The binder covers a largely helical surface of the CdiI immunity protein domain-containing protein, where aromatic and small nonpolar side chains lie among acidic ones. It is an 86-residue minibinder that meets this surface with its first two helices.

Target sequence: MSLELPPEGEPVGFRPSDLPHHATDPGVEAFFRYALSHEFVRDLPEYRADTRRVGPVFGRHLREAFEYLLRERPCDVIDWSRLTRVAFEDEARLYDYLRGVFDHLFGDRPEPPVPPDPEAPPPDWVDLLWS

Starting binder sequence: HLEEEEEEESEEFILQLALKYLKKIKKALKRAKKKSKNDPSVKERKIRRIRFLLFDFRPALVELGEDEAEELYEEFDELLEEVENQ

Computed backbone of the complex, before any changes:
Amino acid sequence: MSLELPPEGEPVGFRPSDLPHHATDPGVEAFFRYALSHEFVRDLPEYRADTRRVGPVFGRHLREAFEYLLRERPCDVIDWSRLTRVAFEDEARLYDYLRGVFDHLFGDRPEPPVPPDPEAPPPDWVDLLWS
Amino acid sequence: HLEEEEEEESEEFILQLALKYLKKIKKALKRAKKKSKNDPSVKERKIRRIRFLLFDFRPALVELGEDEAEELYEEFDELLEEVENQ
């Protein structure tokens, strides 16, 4: 049952099944769908700690999923909003954010990147798609 | 044996995520019940959002072991019932 499909549906968009390791590691989709969700993304340092604590295999799978996203840029703002309910103004802002998340999780960035403010008005494209 | 480690790590991450999710949902529900007394429409929107989050997360529980999943399903279902009684 496809309850969340956008009305346009015209472009075949990115789906979580496109992520490396999706078929064998359900934690990868869970990270993107839930830990980076609109309601919970502000706790990213806690999820980083969990990722490190559970072991190196999950960490490697998650890192590879992020590397895929950053290299191929398969996900547009509509796809990301569908997955996480976080709406970025444009792809440049989305991928700058994703690089910041990657650097925080796996690199030298001590603080998480700041996601769009959930209390701010949504980008114009949200109204055009859902109104 | 390597597949077992992958499964264990992923399951442990999802378990920790579920516990944090429940904690935040419980807190949000308490706040929605207390802070929204002056604006019923705000309370109603917050309650609808909480219900959505509970439904949205339940499929991830499938990935956990039977005993852990059963207890978490019970907690999610109890919260859903509380939400529906608002």

All structures here are computed rather than measured, so every effect on binding is a prediction. Each variant is made from, and compared with, the best design so far, called the reference.

## Position 21

What happens with methionine in place of Tyr21, in the binder's first helix? The change is predicted to be neutral, and the starting design stays the reference. Methionine rests against the target's Tyr34 and Phe40 just as tyrosine does, which suggests that this contact needs neither a ring nor a hydroxyl.

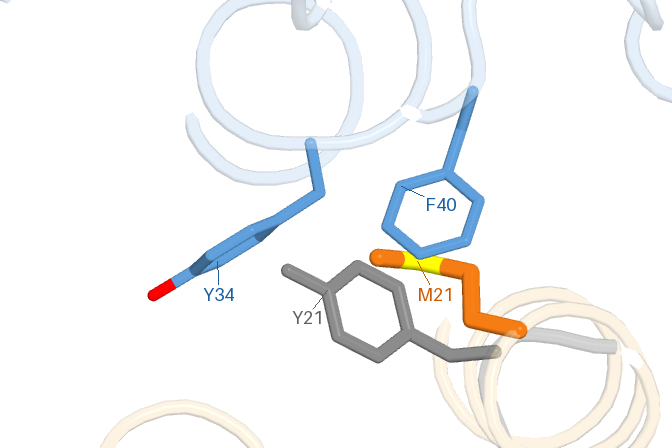
Methionine (orange) in place of Tyr21 (gray), with the target's Tyr34 and Phe40 (blue). Here and below, any dashes link polar atoms that lie close in one sampled model; the text follows the consensus of the predictions, so the two can differ.

## Position 57

How does the second helix take tryptophan in place of Phe57? This variant is expected to be a much weaker binder. Either ring touches the target's Tyr34, but the binder's Ile14, Ala60 and Glu63 lose contact with the target's Ala30, Tyr34 and Pro26, respectively. The larger ring may prop this part of the interface apart.

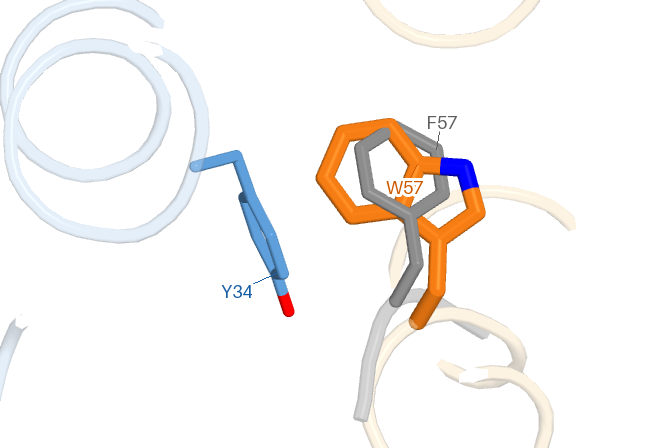
Tryptophan in place of Phe57, beside the target's Tyr34.

## Position 17

What does phenylalanine in place of Leu17 do in the first helix? Predicted affinity decreases sharply. Leucine nestles among the target's Ala30, Tyr34, Ala35 and Tyr47, whereas the variant cannot be placed reliably on the target. A plausible inference is that this hollow selects for shape as well as nonpolar character.

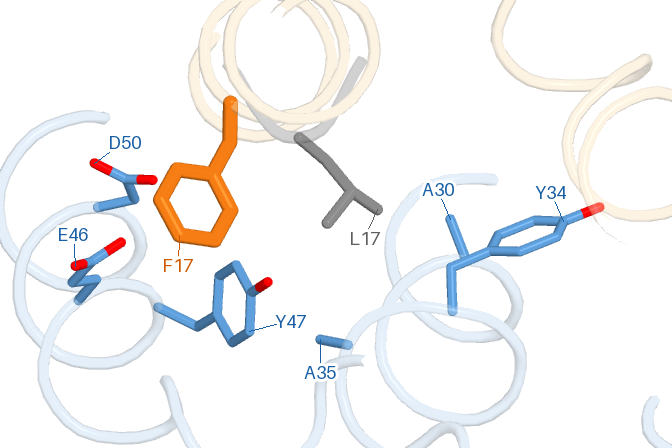
Phenylalanine in place of Leu17, laid onto the reference pose near the target's Ala30, Tyr34, Ala35 and Tyr47.

## Positions 21, 53 and 60

What follows from tryptophan in place of Tyr21, glutamate in place of Leu53 and isoleucine in place of Ala60? The set is computed to be unfavorable. Tryptophan keeps the target's Phe40 but loses Tyr34, while isoleucine reaches the target's Ala30 as well as Tyr34.

On the second helix, glutamate gives up leucine's contact with the target's Phe40, hydrogen-bonds to its His38 and sits near its Glu39, whose salt bridge to the binder's Arg49 disappears. Repulsion between the acids may contribute, though no change is isolated.

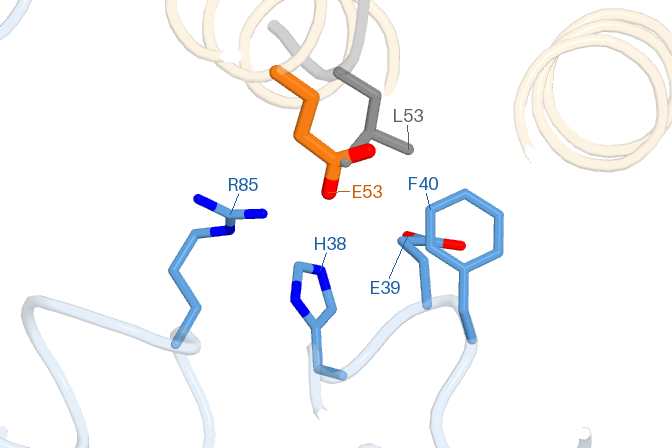
Glutamate in place of Leu53, with the target's His38, Glu39, Phe40 and Arg85.

## Positions 6, 13 and 52

How does the binder fare with threonine in place of Glu6, leucine in place of Phe13 and tyrosine in place of Phe52? It is far inferior by the score, and its placement becomes uncertain. In the reference, Glu6 lies against the target's Val57 and His61, Phe52 against its Arg85, and Phe13 among its Phe31, Asp50, Val54 and Phe58. Leucine may underfill that last pocket, but the other changes could share the blame.

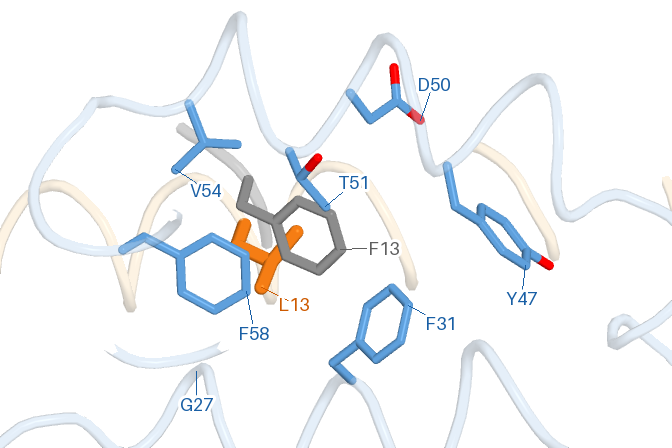
Leucine in place of Phe13, with the target's Phe31, Asp50, Val54 and Phe58.

## Positions 9, 36 and 70

What about glutamine in place of Glu9, glycine in place of Ser36 and methionine in place of Glu70? Together they are predicted to be deleterious. Glutamine preserves glutamate's hydrogen bonds to the backbone of the target's Val57 and Phe58. Binder positions 36, in a loop, and 70, in the third helix, make no lasting target contact before or after. Contacts elsewhere are both gained and lost, leaving no clear explanation.

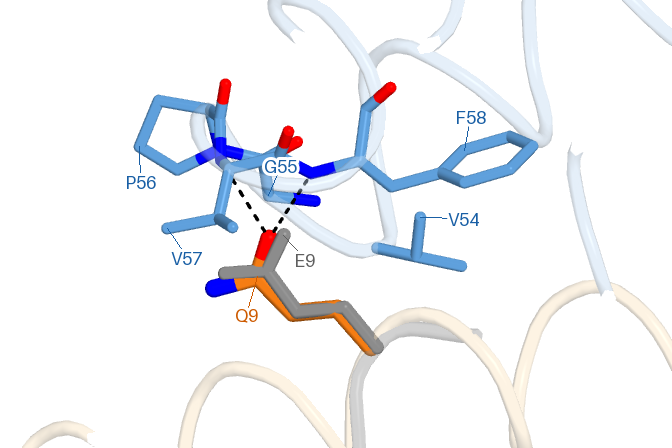
Glutamine in place of Glu9, along the target's stretch from Val54 to Phe58.

## Positions 10, 17 and 20

How does the first helix respond to methionine in place of Ser10, methionine in place of Leu17 and arginine in place of Lys20? Predicted affinity decreases steeply, and no dependable complex emerges. In the reference, Ser10 hydrogen-bonds to the target's Asp25 and Gly27 backbone, Leu17 fills its hollow, and Lys20 forms a salt bridge with the target's Asp50. Arginine keeps the charge, but methionine cannot stand in for serine's hydroxyl, which is one possible cause.

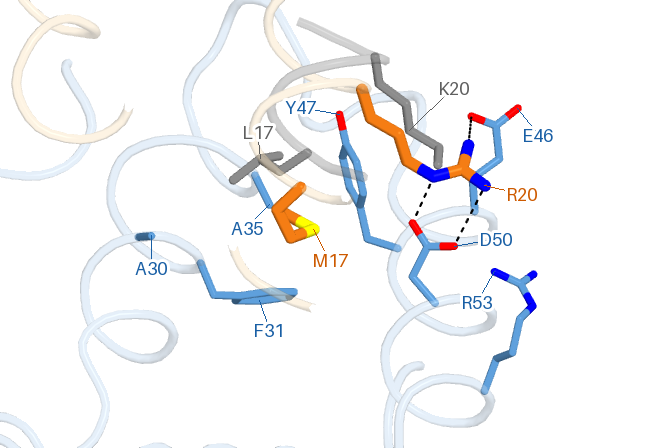
Arginine in place of Lys20 and methionine in place of Leu17, with the target's Ala30, Ala35, Tyr47 and Asp50.

## Position 10

What does phenylalanine in place of Ser10 do on its own? It is computed to be highly unfavorable, with no trustworthy binding arrangement. A bulky ring cannot reproduce serine's hydrogen bonds to the target's Asp25 and Gly27, and it probably lacks room so close to the target's backbone.

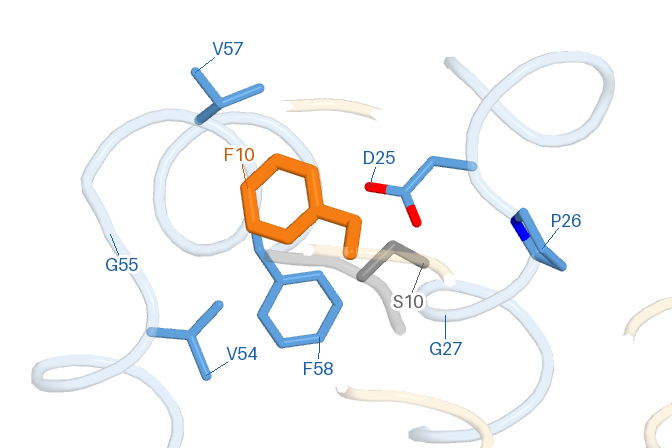
Phenylalanine in place of Ser10, near the target's Asp25, Pro26 and Gly27.

## Positions 9, 10 and 20

What comes of alanine in place of Glu9, aspartate in place of Ser10 and aspartate in place of Lys20? The variant is expected to be a far weaker binder, and its position on the target is unresolved. Alanine's side chain cannot hydrogen-bond to the target's backbone, and the new aspartates would face the target's Asp25 and Asp50. Lost bonds and charge repulsion are both plausible causes.

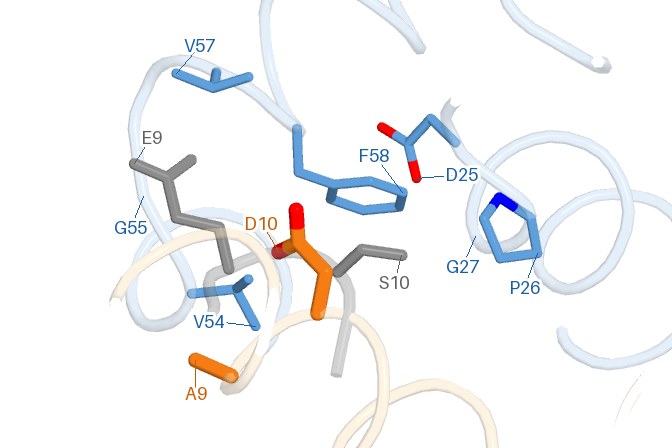
Alanine in place of Glu9 and aspartate in place of Ser10, with the target's Asp25, Gly27, Val57 and Phe58.

## Positions 9, 21 and 60

How do glutamine in place of Glu9, isoleucine in place of Tyr21 and isoleucine in place of Ala60 work together? The combination is predicted to be beneficial, and all three changes enter the new reference. Glutamine keeps the backbone hydrogen bonds to the target's Val57 and Phe58. The binder's Ile21 still meets the target's Tyr34 and Phe40, while Ile60 lacks alanine's steady contact with Tyr34.

No new contact accounts for the gain. Gln9 and Ile60 each also appear in an earlier, inferior variant, so a group's outcome says little about any one member.

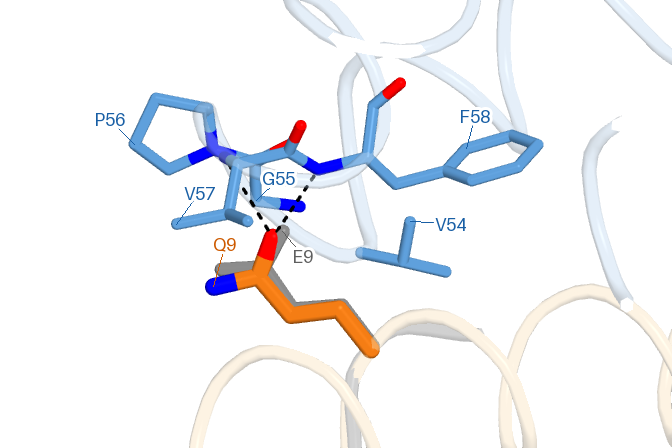
Glutamine in place of Glu9, with the target's Val54, Gly55, Val57 and Phe58.

## Positions 17, 25 and 46

What is the effect of isoleucine in place of Leu17, phenylalanine in place of Ile25 and histidine in place of Lys46? The result is far inferior by the score. Binder position 17 still touches the target's Ala35 and Tyr47, position 25 still touches its Phe40, and position 46 loses only a glancing contact with its Glu119. These contacts do not explain so large a drop, though altered branching or added bulk might fit poorly.

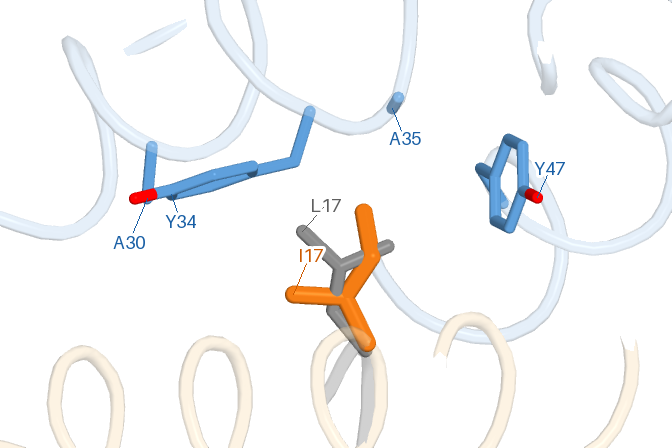
Isoleucine in place of Leu17, among the target's Ala30, Tyr34, Ala35 and Tyr47.

## Position 52

What does valine in place of Phe52 do in the second helix? Predicted affinity increases, and this variant becomes the reference. Neither side chain consistently touches the target in this setting, but the binder's Asp56, a helical turn away, now settles against the target's Tyr34. The benefit may therefore be indirect.

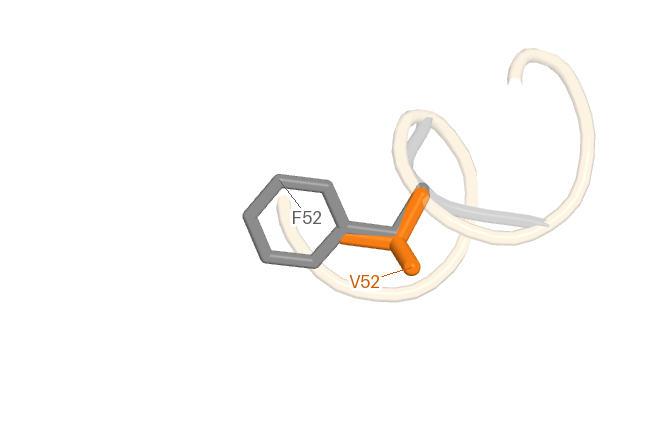
Valine in place of Phe52, with no target residue near enough to draw.

## Positions 6, 9 and 13

What happens with asparagine in place of Glu6, serine in place of Gln9 and glutamine in place of Phe13? The set is predicted to be strongly deleterious, and the binder finds no well-defined position. Shorter side chains at binder positions 6 and 9 may fall short of the target's Val57, while a polar amide seems a poor substitute for a ring beside the target's Phe31 and Phe58.

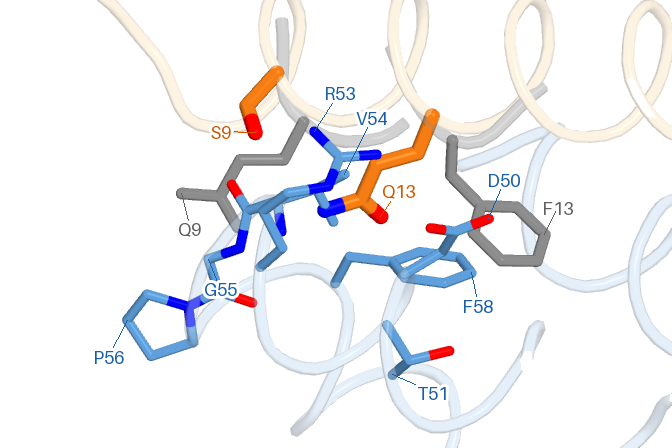
Glutamine in place of Phe13 and serine in place of Gln9, laid onto the reference pose near the target's Asp50, Val54 and Phe58.

## Positions 12, 13 and 21

Where do aspartate in place of Glu12, serine in place of Phe13 and valine in place of Ile21 lead? They are computed to be very unfavorable, leaving the modelled complex in doubt. In the reference, Glu12 forms a salt bridge with the target's Arg53, Phe13 occupies its pocket and Ile21 leans on the target's Phe40. Every replacement is smaller, so the first helix may lose both reach and buried surface.

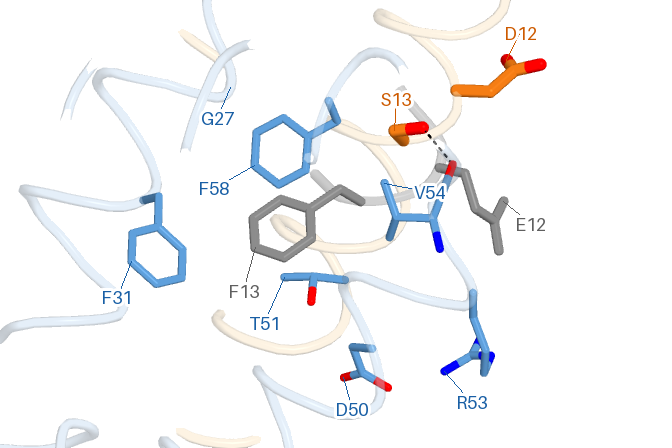
Serine in place of Phe13 and aspartate in place of Glu12, with the target's Phe31, Arg53, Val54 and Phe58.

## Positions 12, 14 and 51

And methionine in place of Glu12, histidine in place of Ile14 and lysine in place of Arg51? This variant is expected to be a much weaker binder, with no reliable placement. Methionine cannot form the salt bridge to the target's Arg53, and histidine puts a polar ring where isoleucine lies over the target's Pro26 and Gly27. The binder's Arg51 has no regular partner on the target, making the other two changes likelier suspects.

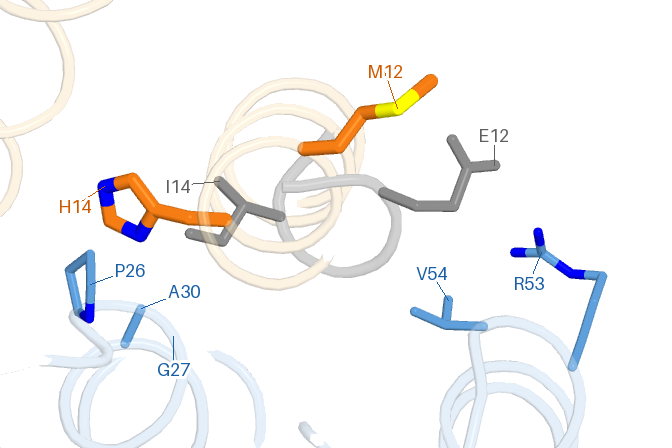
Histidine in place of Ile14 and methionine in place of Glu12, with the target's Pro26, Gly27, Arg53 and Val54.

## Position 77

How does lysine in place of Asp77, in the third helix, affect the design? It is predicted to be strongly deleterious. Neither residue stays in touch with the target, yet the binder's Arg49 loses its packing against the target's Glu39 and Arg85, while the binder's Leu53 and Ile60 gain contacts with the target's Glu39 and Tyr34, respectively. These mixed shifts do not explain the size of the loss.

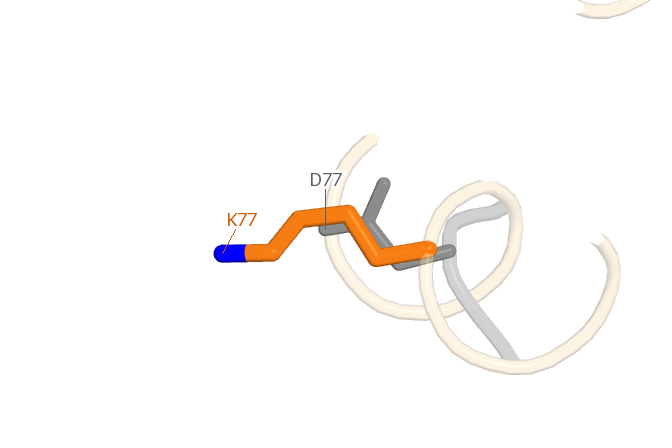
Lysine in place of Asp77, with the reference binder laid onto the new pose and no target residue near enough to draw.

## What this target wants

The best design overall has glutamine in place of Glu9, isoleucine in place of Tyr21, valine in place of Phe52 and isoleucine in place of Ala60. It is superior to the start by the score, and its interface is modelled with confidence.

Final binder sequence: HLEEEEEEQSEEFILQLALKILKKIKKALKRAKKKSKNDPSVKERKIRRIRVLLFDFRPILVELGEDEAEELYEEFDELLEEVENQ

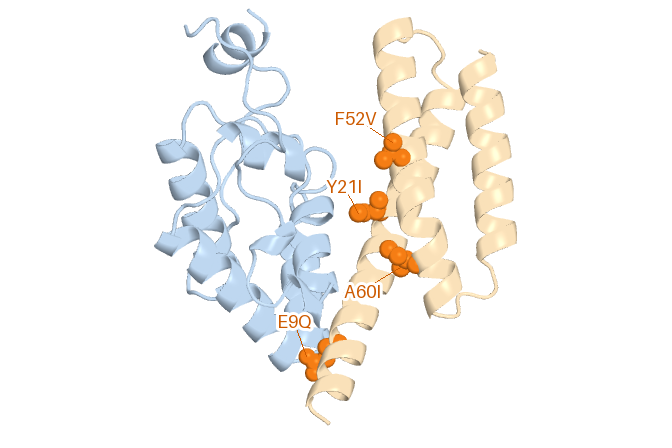
The final complex, with the target pale blue, the binder pale orange and the side chains that differ from the start as orange spheres.

The predictions favor a binder whose first helix carries most of the interface, with Phe13 against the target's Phe31, Val54 and Phe58, and Leu17 among its Ala30, Ala35 and Tyr47. Moderately sized nonpolar side chains at binder positions 14 and 21 cover the target's Pro26 and Phe40. On the second helix, Leu53, Asp56 and Phe57 gather around the target's Tyr34, and valine is preferred to phenylalanine at position 52.

Around this core, the favored design uses Gln9 and a small, polar Ser10 to hydrogen-bond to the target's backbone. Its Lys20 and Lys24 pair with the target's Asp50, Asp43 and Glu46, and its Glu12 with the target's Arg53.

Single changes give the clearest predicted warnings: avoid phenylalanine at binder positions 10 and 17, tryptophan at 57 and lysine at 77. Grouped changes argue more tentatively against shrinking Phe13, making it polar, or placing acids at binder positions 10, 20 and 53, opposite the target's own.